The target is a DUF4878 domain-containing protein from the Bacteroidota/Chlorobiota group.

Target sequence: MKRIAIFSLVALFLSCAGKQDLSPSETSKIVVESFYNKDNTTLKKHTTPEGFEGLKMIQDLMTAGKSGDSNFKVLEETSDDKTAWVRFTTSYEENPELFKLLKVDGQWKVTQQGPREKGPF

Starting minibinder sequence: SEEDEIMEKAKEIALDDKEKGKEYGKKLKAASSPEERIKVLKEVGREVNGGSAKMGSVYLAKLANKLRNQ

Co-folded model of the target and the binder:
Amino acid sequence: MKRIAIFSLVALFLSCAGKQDLSPSETSKIVVESFYNKDNTTLKKHTTPEGFEGLKMIQDLMTAGKSGDSNFKVLEETSDDKTAWVRFTTSYEENPELFKLLKVDGQWKVTQQGPREKGPF
Amino acid sequence: SEEDEIMEKAKEIALDDKEKGKEYGKKLKAASSPEERIKVLKEVGREVNGGSAKMGSVYLAKLANKLRNQ
Repeated sequence: MKRIAIFSLVALFLSCAGKQDLSPSETSKIVVESFYNKDNTTLKKHTTPEGFEGLKMIQDLMTAGKSGDSNFKVLEETSDDKTAWVRFTTSYEENPELFKLLKVDGQWKVTQQGPREKGPF
Repeated sequence: SEEDEIMEKAKEIALDDKEKGKEYGKKLKAASSPEERIKVLKEVGREVNGGSAKMGSVYLAKLANKLRNQ
């Protein structure tokens, strides 16, 4: 009968839609937008524990009077299998910003940078 | 104030430069508005990290919190 073919087709669609592999740049956009819009559920999801803790500490100070469309634009991105760096601009800040990301359980997460840790650019 | 002293110590440690730590401490004390204080803090954050004012500010804030809770 034809029930097996229908079931297989449904499983294929679920597999394609089930997991997303966000790029380092897509993750950085989500994080910076979540930070300025104070969506801390989303912010926590896309940061390491250290990254979330640090960004949360400065959030109220740095985001005062700022929200809205980010106009996010990637200037540079580089990655290997464990670490990524994204340099980008937004309307929230006058100068470009730089995020370091770590791959944690197959997902990119923005993490804290050390002092004078300038990345590859 | 106590918070100002903590922040001055944190800047000294983060910058590894006592003279710059004092310089930024004076700038923060001279700031007459919240906007001016934010501008100085972003300047320090950029000096700490060079490539990311935001993440330099994160490091400074975490260091200040550690000093506050010792």

Every structure and binding outcome here comes from a prediction, and none from a measurement.

The first mutant is Asn49Glu + Ser52Ile, in a binder loop. Asn49 hydrogen-bonds to the backbone of target Gly114, while Ser52 rests against target Leu98 and bonds to its backbone. The pair is predicted to weaken binding greatly, and the starting design stays. No reliable pose emerges. Isoleucine cannot make serine's side-chain hydrogen bond, which may matter, but either substitution could be responsible.

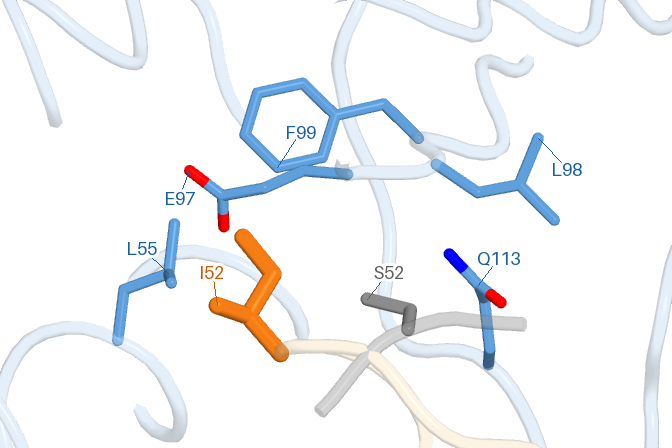
Ser52Ile laid onto the starting pose, with the old side chain gray, the new one orange, and target residues, including Glu97, Leu98 and Gln113, blue. Throughout, dashed lines are the polar contacts of just the one model drawn; some don't hold up in repeat predictions, and the text doesn't count them.

Asn49Phe + Ser57Met replaces the same asparagine, along with a helix 4 serine that touches target Ile58. Predicted binding is about unchanged, and neither substitution is kept. Phe49 lies along target Gln113, Gly114 and Pro115, and binder Met57 reaches target Ile58 and Met62. These gains may be offset by binder Val48 losing its contacts with target Pro115 and Arg116.

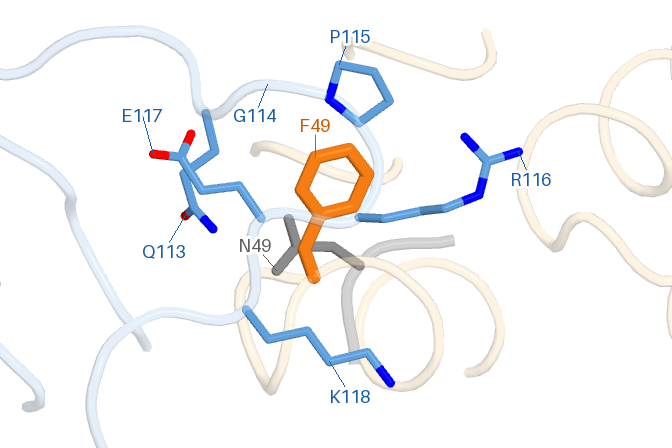
Asn49Phe beside target Gln113, Gly114 and Pro115.

Arg46Ala shortens a helix 3 side chain that leans on target Asn95. The mutant scores below the starting design and is dropped. Its placement on the target is uncertain, so loss of the Asn95 contact is only a plausible cause.

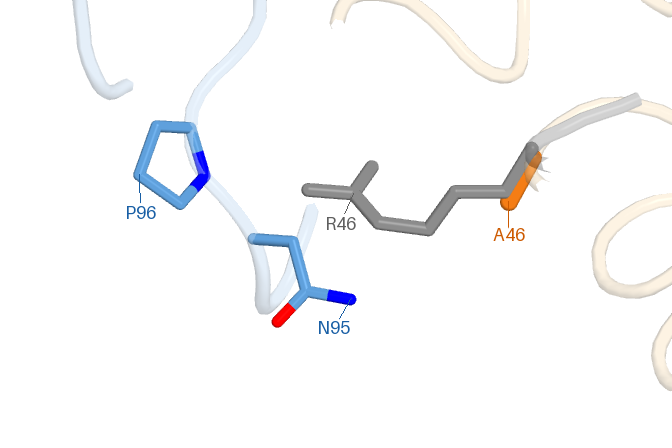
Arg46Ala near target Asn95 and Pro96.

Val58Ala trims a helix 4 residue that sits against target Gly54, Leu55 and Ile58. This is predicted to strengthen binding, making it the best design so far. Ala58 touches just Gly54, while binder Lys62 also comes to meet that glycine and binder Met55 gains a backbone hydrogen bond to target Gln112. A smaller side chain probably lets the two helices settle closer together.

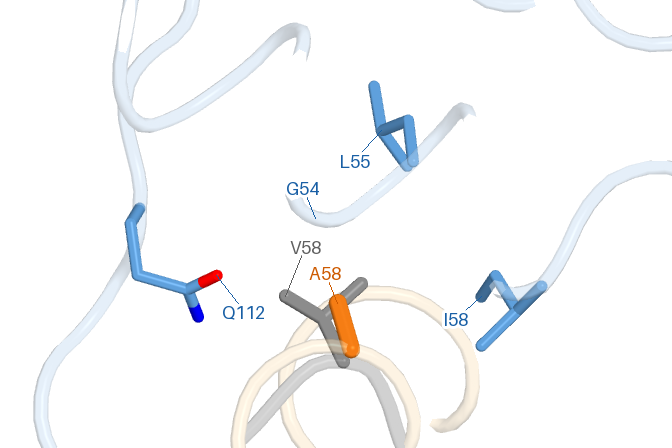
Val58Ala facing target Gly54, Leu55 and Ile58.

With Ala58 in place, Arg46Val + Tyr59Trp alters the residues that contact target Asn95 and Pro115, respectively. The predicted effect is strongly negative, and both are discarded. There is no dependable complex to inspect. Removing Arg46 was already unfavorable, and tryptophan may crowd Pro115, but their shares cannot be separated.

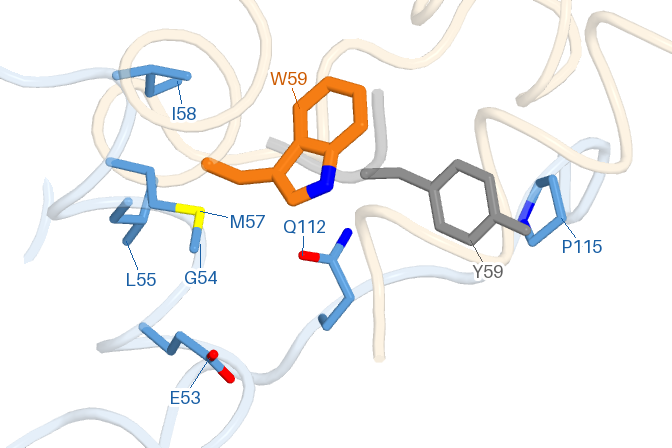
Tyr59Trp overlaid on the earlier pose, near target Gln112 and Pro115.

Ala58Arg puts a long, charged side chain where alanine meets target Gly54. It scores far below the best design so far, so alanine remains. Although no trustworthy pose results, the order of alanine, then valine, then arginine suggests that room against the target helix is scarce.

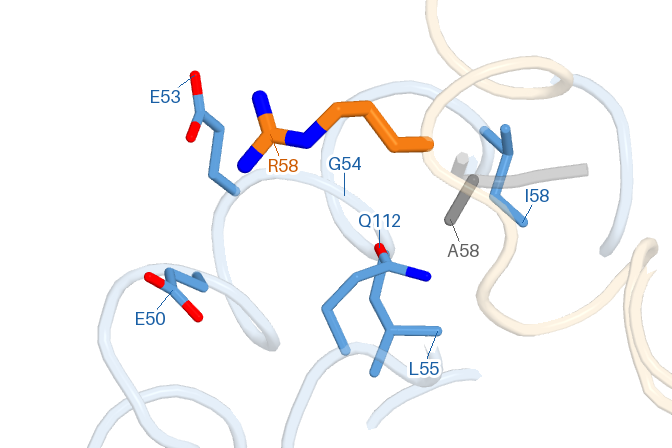
Ala58Arg overlaid on the earlier pose, among target Glu53, Gly54, Leu55 and Ile58.

Leu41Lys changes a helix 3 leucine that only grazes target Leu61. The substitution is predicted to diminish binding sharply and is not kept. The binder finds no well-defined position. So slight a contact hardly explains the loss; the leucine may instead support the binder's own hydrophobic packing, where a charge would be costly.

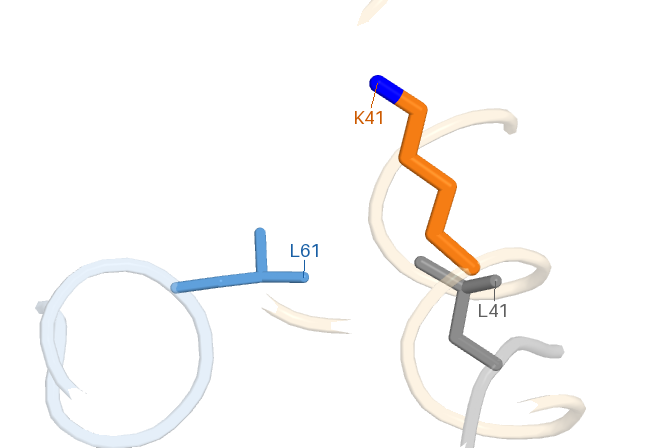
Leu41Lys overlaid on the earlier pose, next to target Leu61.

Ser52Phe replaces the loop serine, which at this stage hydrogen-bonds to target Glu97 as well as to the Leu98 backbone. Predicted binding weakens greatly, and serine stays. The pose is again unreliable. Both mutants with a large hydrophobic residue here fare badly, and this one isolates the position, suggesting that the target strand needs a small, polar neighbor.

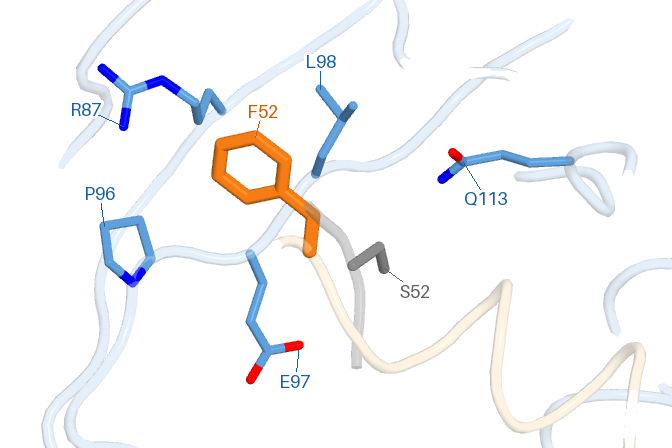
Ser52Phe near target Pro96, Glu97 and Leu98.

In Gly50Pro + Ser57Val, the loop glycine only brushes target Lys118, and the serine lies against target Ile58. The predicted effect is positive, and both substitutions join Ala58. Pro50 contacts target Arg116 and Lys118, Val57 keeps the Ile58 contact, and binder Gly51 gains a main-chain hydrogen bond with target Leu98. Proline may steady the loop, and valine may suit the nonpolar isoleucine better than serine does, though neither is tested alone.

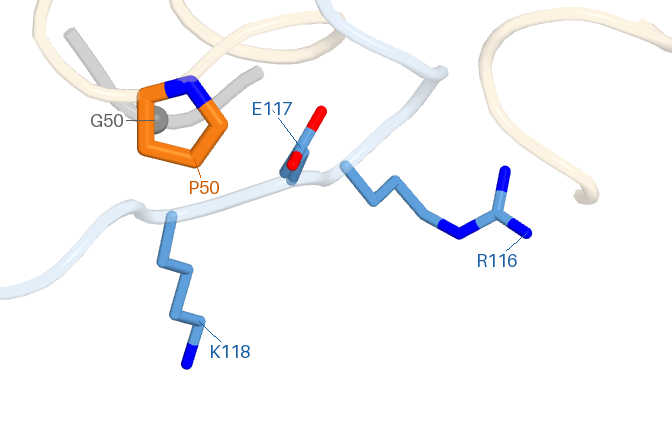
Gly50Pro beside target Arg116, Glu117 and Lys118.

Next is Asn49Tyr + Lys62Arg. Asn49 bonds to the backbone of target Gly114, and Lys62, in helix 4, bonds to that of target Glu50 while touching Glu53, Gly54 and Met57. The mutant scores level with the best design so far and is set aside. Tyr49 meets target Leu98 and hydrogen-bonds to Gln113, and Arg62 forms a salt bridge with target Glu53. Both original backbone bonds disappear, as does the one from binder Ser52 to target Leu98, so the exchange appears even.

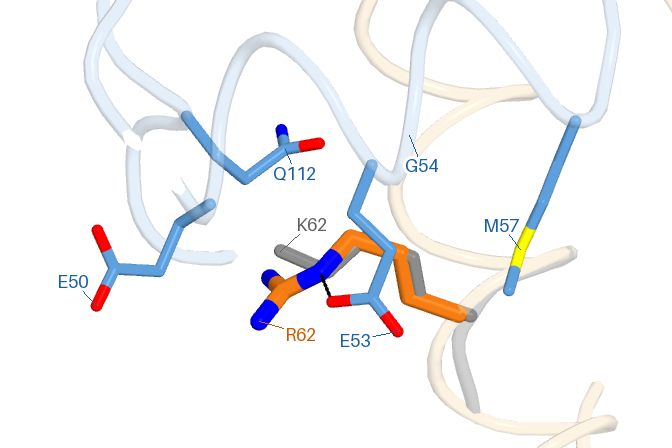
Lys62Arg near target Glu50, Glu53 and Gly54.

Ile38Val + Val48Gln changes two helix 3 residues: Ile38 touches target Leu61, and Val48 shares a backbone hydrogen bond with target Arg116. Together they are predicted to weaken binding, and neither is carried forward. Both contacts survive, but binder Pro50 parts from target Arg116 and binder Tyr59 from target Gln112. The cost may lie in this looser packing nearby, with no way to assign it to one substitution.

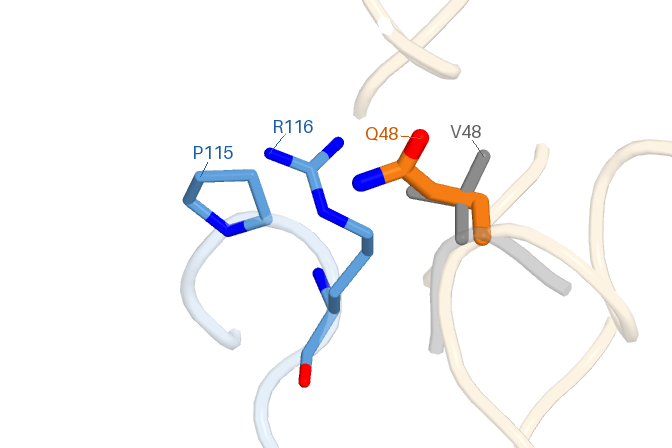
Val48Gln beside target Pro115 and Arg116.

Lys54Trp replaces a helix 4 lysine that contacts target Phe35, Tyr36, Leu55 and Met62, hydrogen-bonds to Tyr36, and forms salt bridges with Glu93 and Glu97. The predicted effect is neutral, so the design is left as it was. Trp54 fits among target Val32, Phe35, Tyr36 and Phe99 and hydrogen-bonds to Glu93. Added nonpolar contact seems to compensate for the lost salt bridges, though the bulky ring may also disturb the loop, where Ser52 loses its bond to target Leu98.

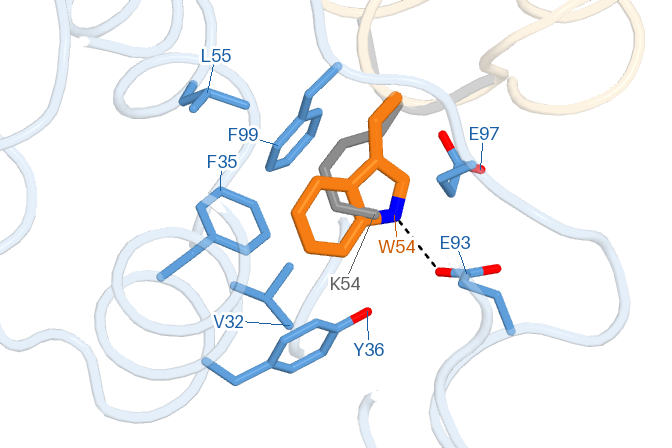
Lys54Trp among target Val32, Phe35, Tyr36, Glu93 and Phe99.

Lys54Met exchanges that same salt-bridging lysine for an uncharged chain of similar shape. It is predicted to boost binding and is carried forward. Met54 nestles against target Phe35, Glu97 and Phe99, and its backbone bonds to Glu97, as do binder Ser52 and the backbone of binder Ala53. A flexible hydrophobic residue probably fills this aromatic pocket without the cost of burying a charge or accommodating a large ring.

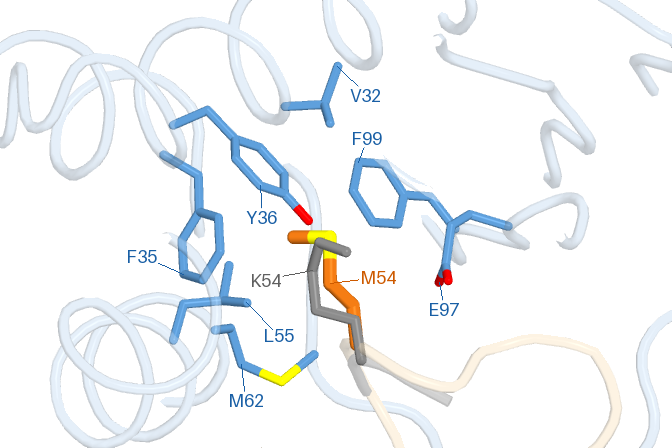
Lys54Met among target Phe35, Glu97 and Phe99.

Ile38Leu + Asn49Val alters the residue on target Leu61 and the loop asparagine, which now touches target Gln113 and bonds to Gln112 and the Gly114 backbone. Predicted binding hardly moves, and the pair is not adopted. Leu38 still meets Leu61, and Val49 keeps the Gln113 contact without the hydrogen bonds. New packing elsewhere, including binder Val48 on target Pro115, may make up the difference.

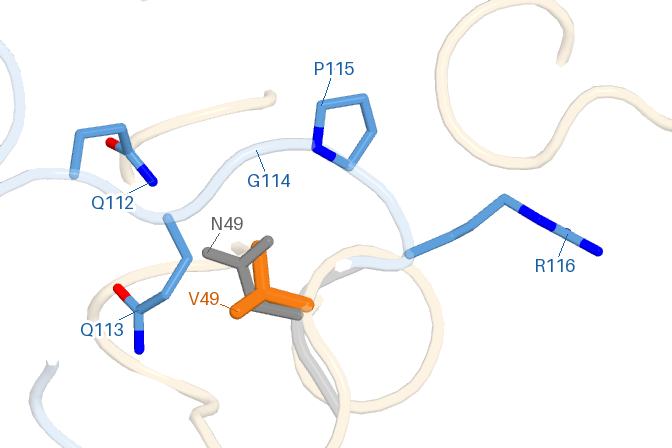
Asn49Val beside target Gln112, Gln113 and Gly114.

Leu15Asp places an acid in helix 1, where leucine makes only marginal contact with target Arg116. This mutant scores below the best design so far, and leucine is retained. Asp15 gains a backbone hydrogen bond to Arg116, so the contacts do not explain the result. Aspartate's poor fit in helices, or lost packing within the binder, might.

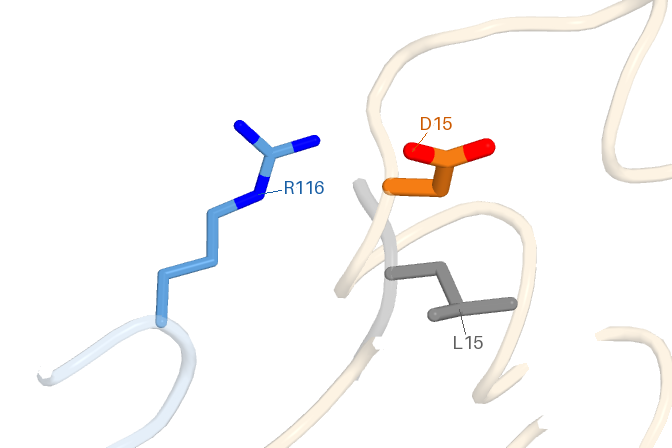
Leu15Asp near target Arg116.

Lys11Ile + Ile38Leu changes a helix 1 lysine with no consistent target contact, together with the isoleucine on target Leu61. The combination is predicted to strengthen binding and is kept. Ile11 makes no lasting contact either, and Leu38 still touches Leu61, so the interface offers no clear reason. Ile11 could act through the binder's fold, since Ile38Leu gave no gain alongside Asn49Val, but neither substitution is isolated.

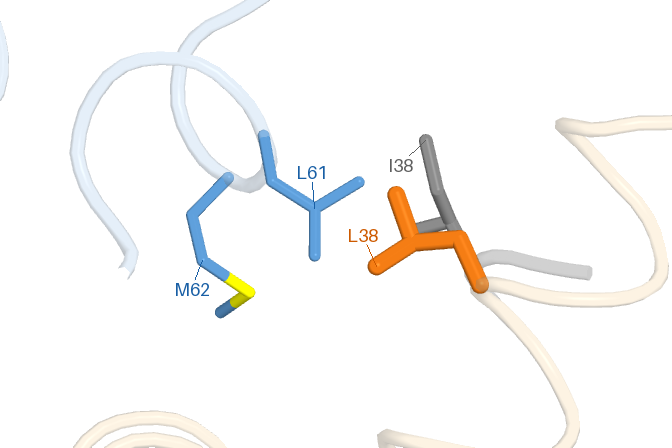
Ile38Leu beside target Leu61 and Met62.

The best design overall is Lys11Ile + Ile38Leu + Gly50Pro + Lys54Met + Ser57Val + Val58Ala. It scores far above the starting design in predicted binding, and its interface is modelled with confidence.

Final sequence: SEEDEIMEKAIEIALDDKEKGKEYGKKLKAASSPEERLKVLKEVGREVNPGSAMMGVAYLAKLANKLRNQ

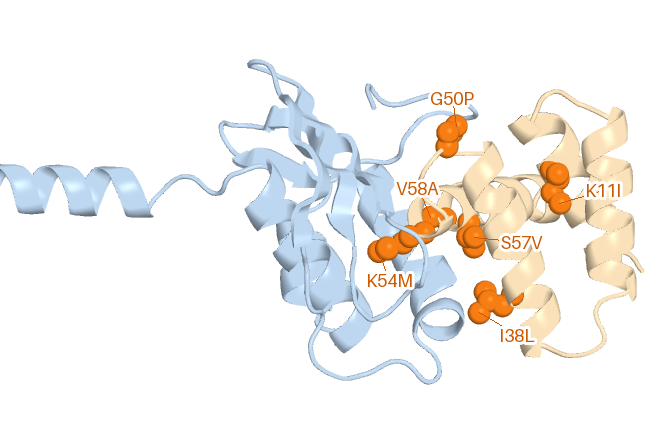
The final complex, with the target pale blue, the binder pale orange, and the side chains that differ from the start as orange spheres.

The predictions favor a binder whose helix 4 lies close against the target's largely nonpolar surface. The clearest preferences are a small residue at binder position 58, opposite target Gly54, and a flexible hydrophobic one at binder position 54, against target Phe35 and Phe99. Around them, the best design sets Met55 on target Leu55 and Phe99, Val57 on target Ile58, Tyr59 on target Pro115, and Lys62 beside target Glu50 and Glu53. Helix 3 adds Leu38 on target Leu61 and a salt bridge from Lys42 to target Glu93.

The binder loop and its flank supply hydrogen bonds, from Gly51 and a small, polar Ser52 to target Leu98, and from the Val48 backbone to target Arg116. Proline at position 50 is favored in combination with Val57, while position 49 accepts varied side chains in the pairs that leave Ser52 intact. The predictions argue against bulk at binder positions 52 and 58, against removing Arg46, and against putting charges in place of Leu15 or Leu41, even though those leucines scarcely reach the target.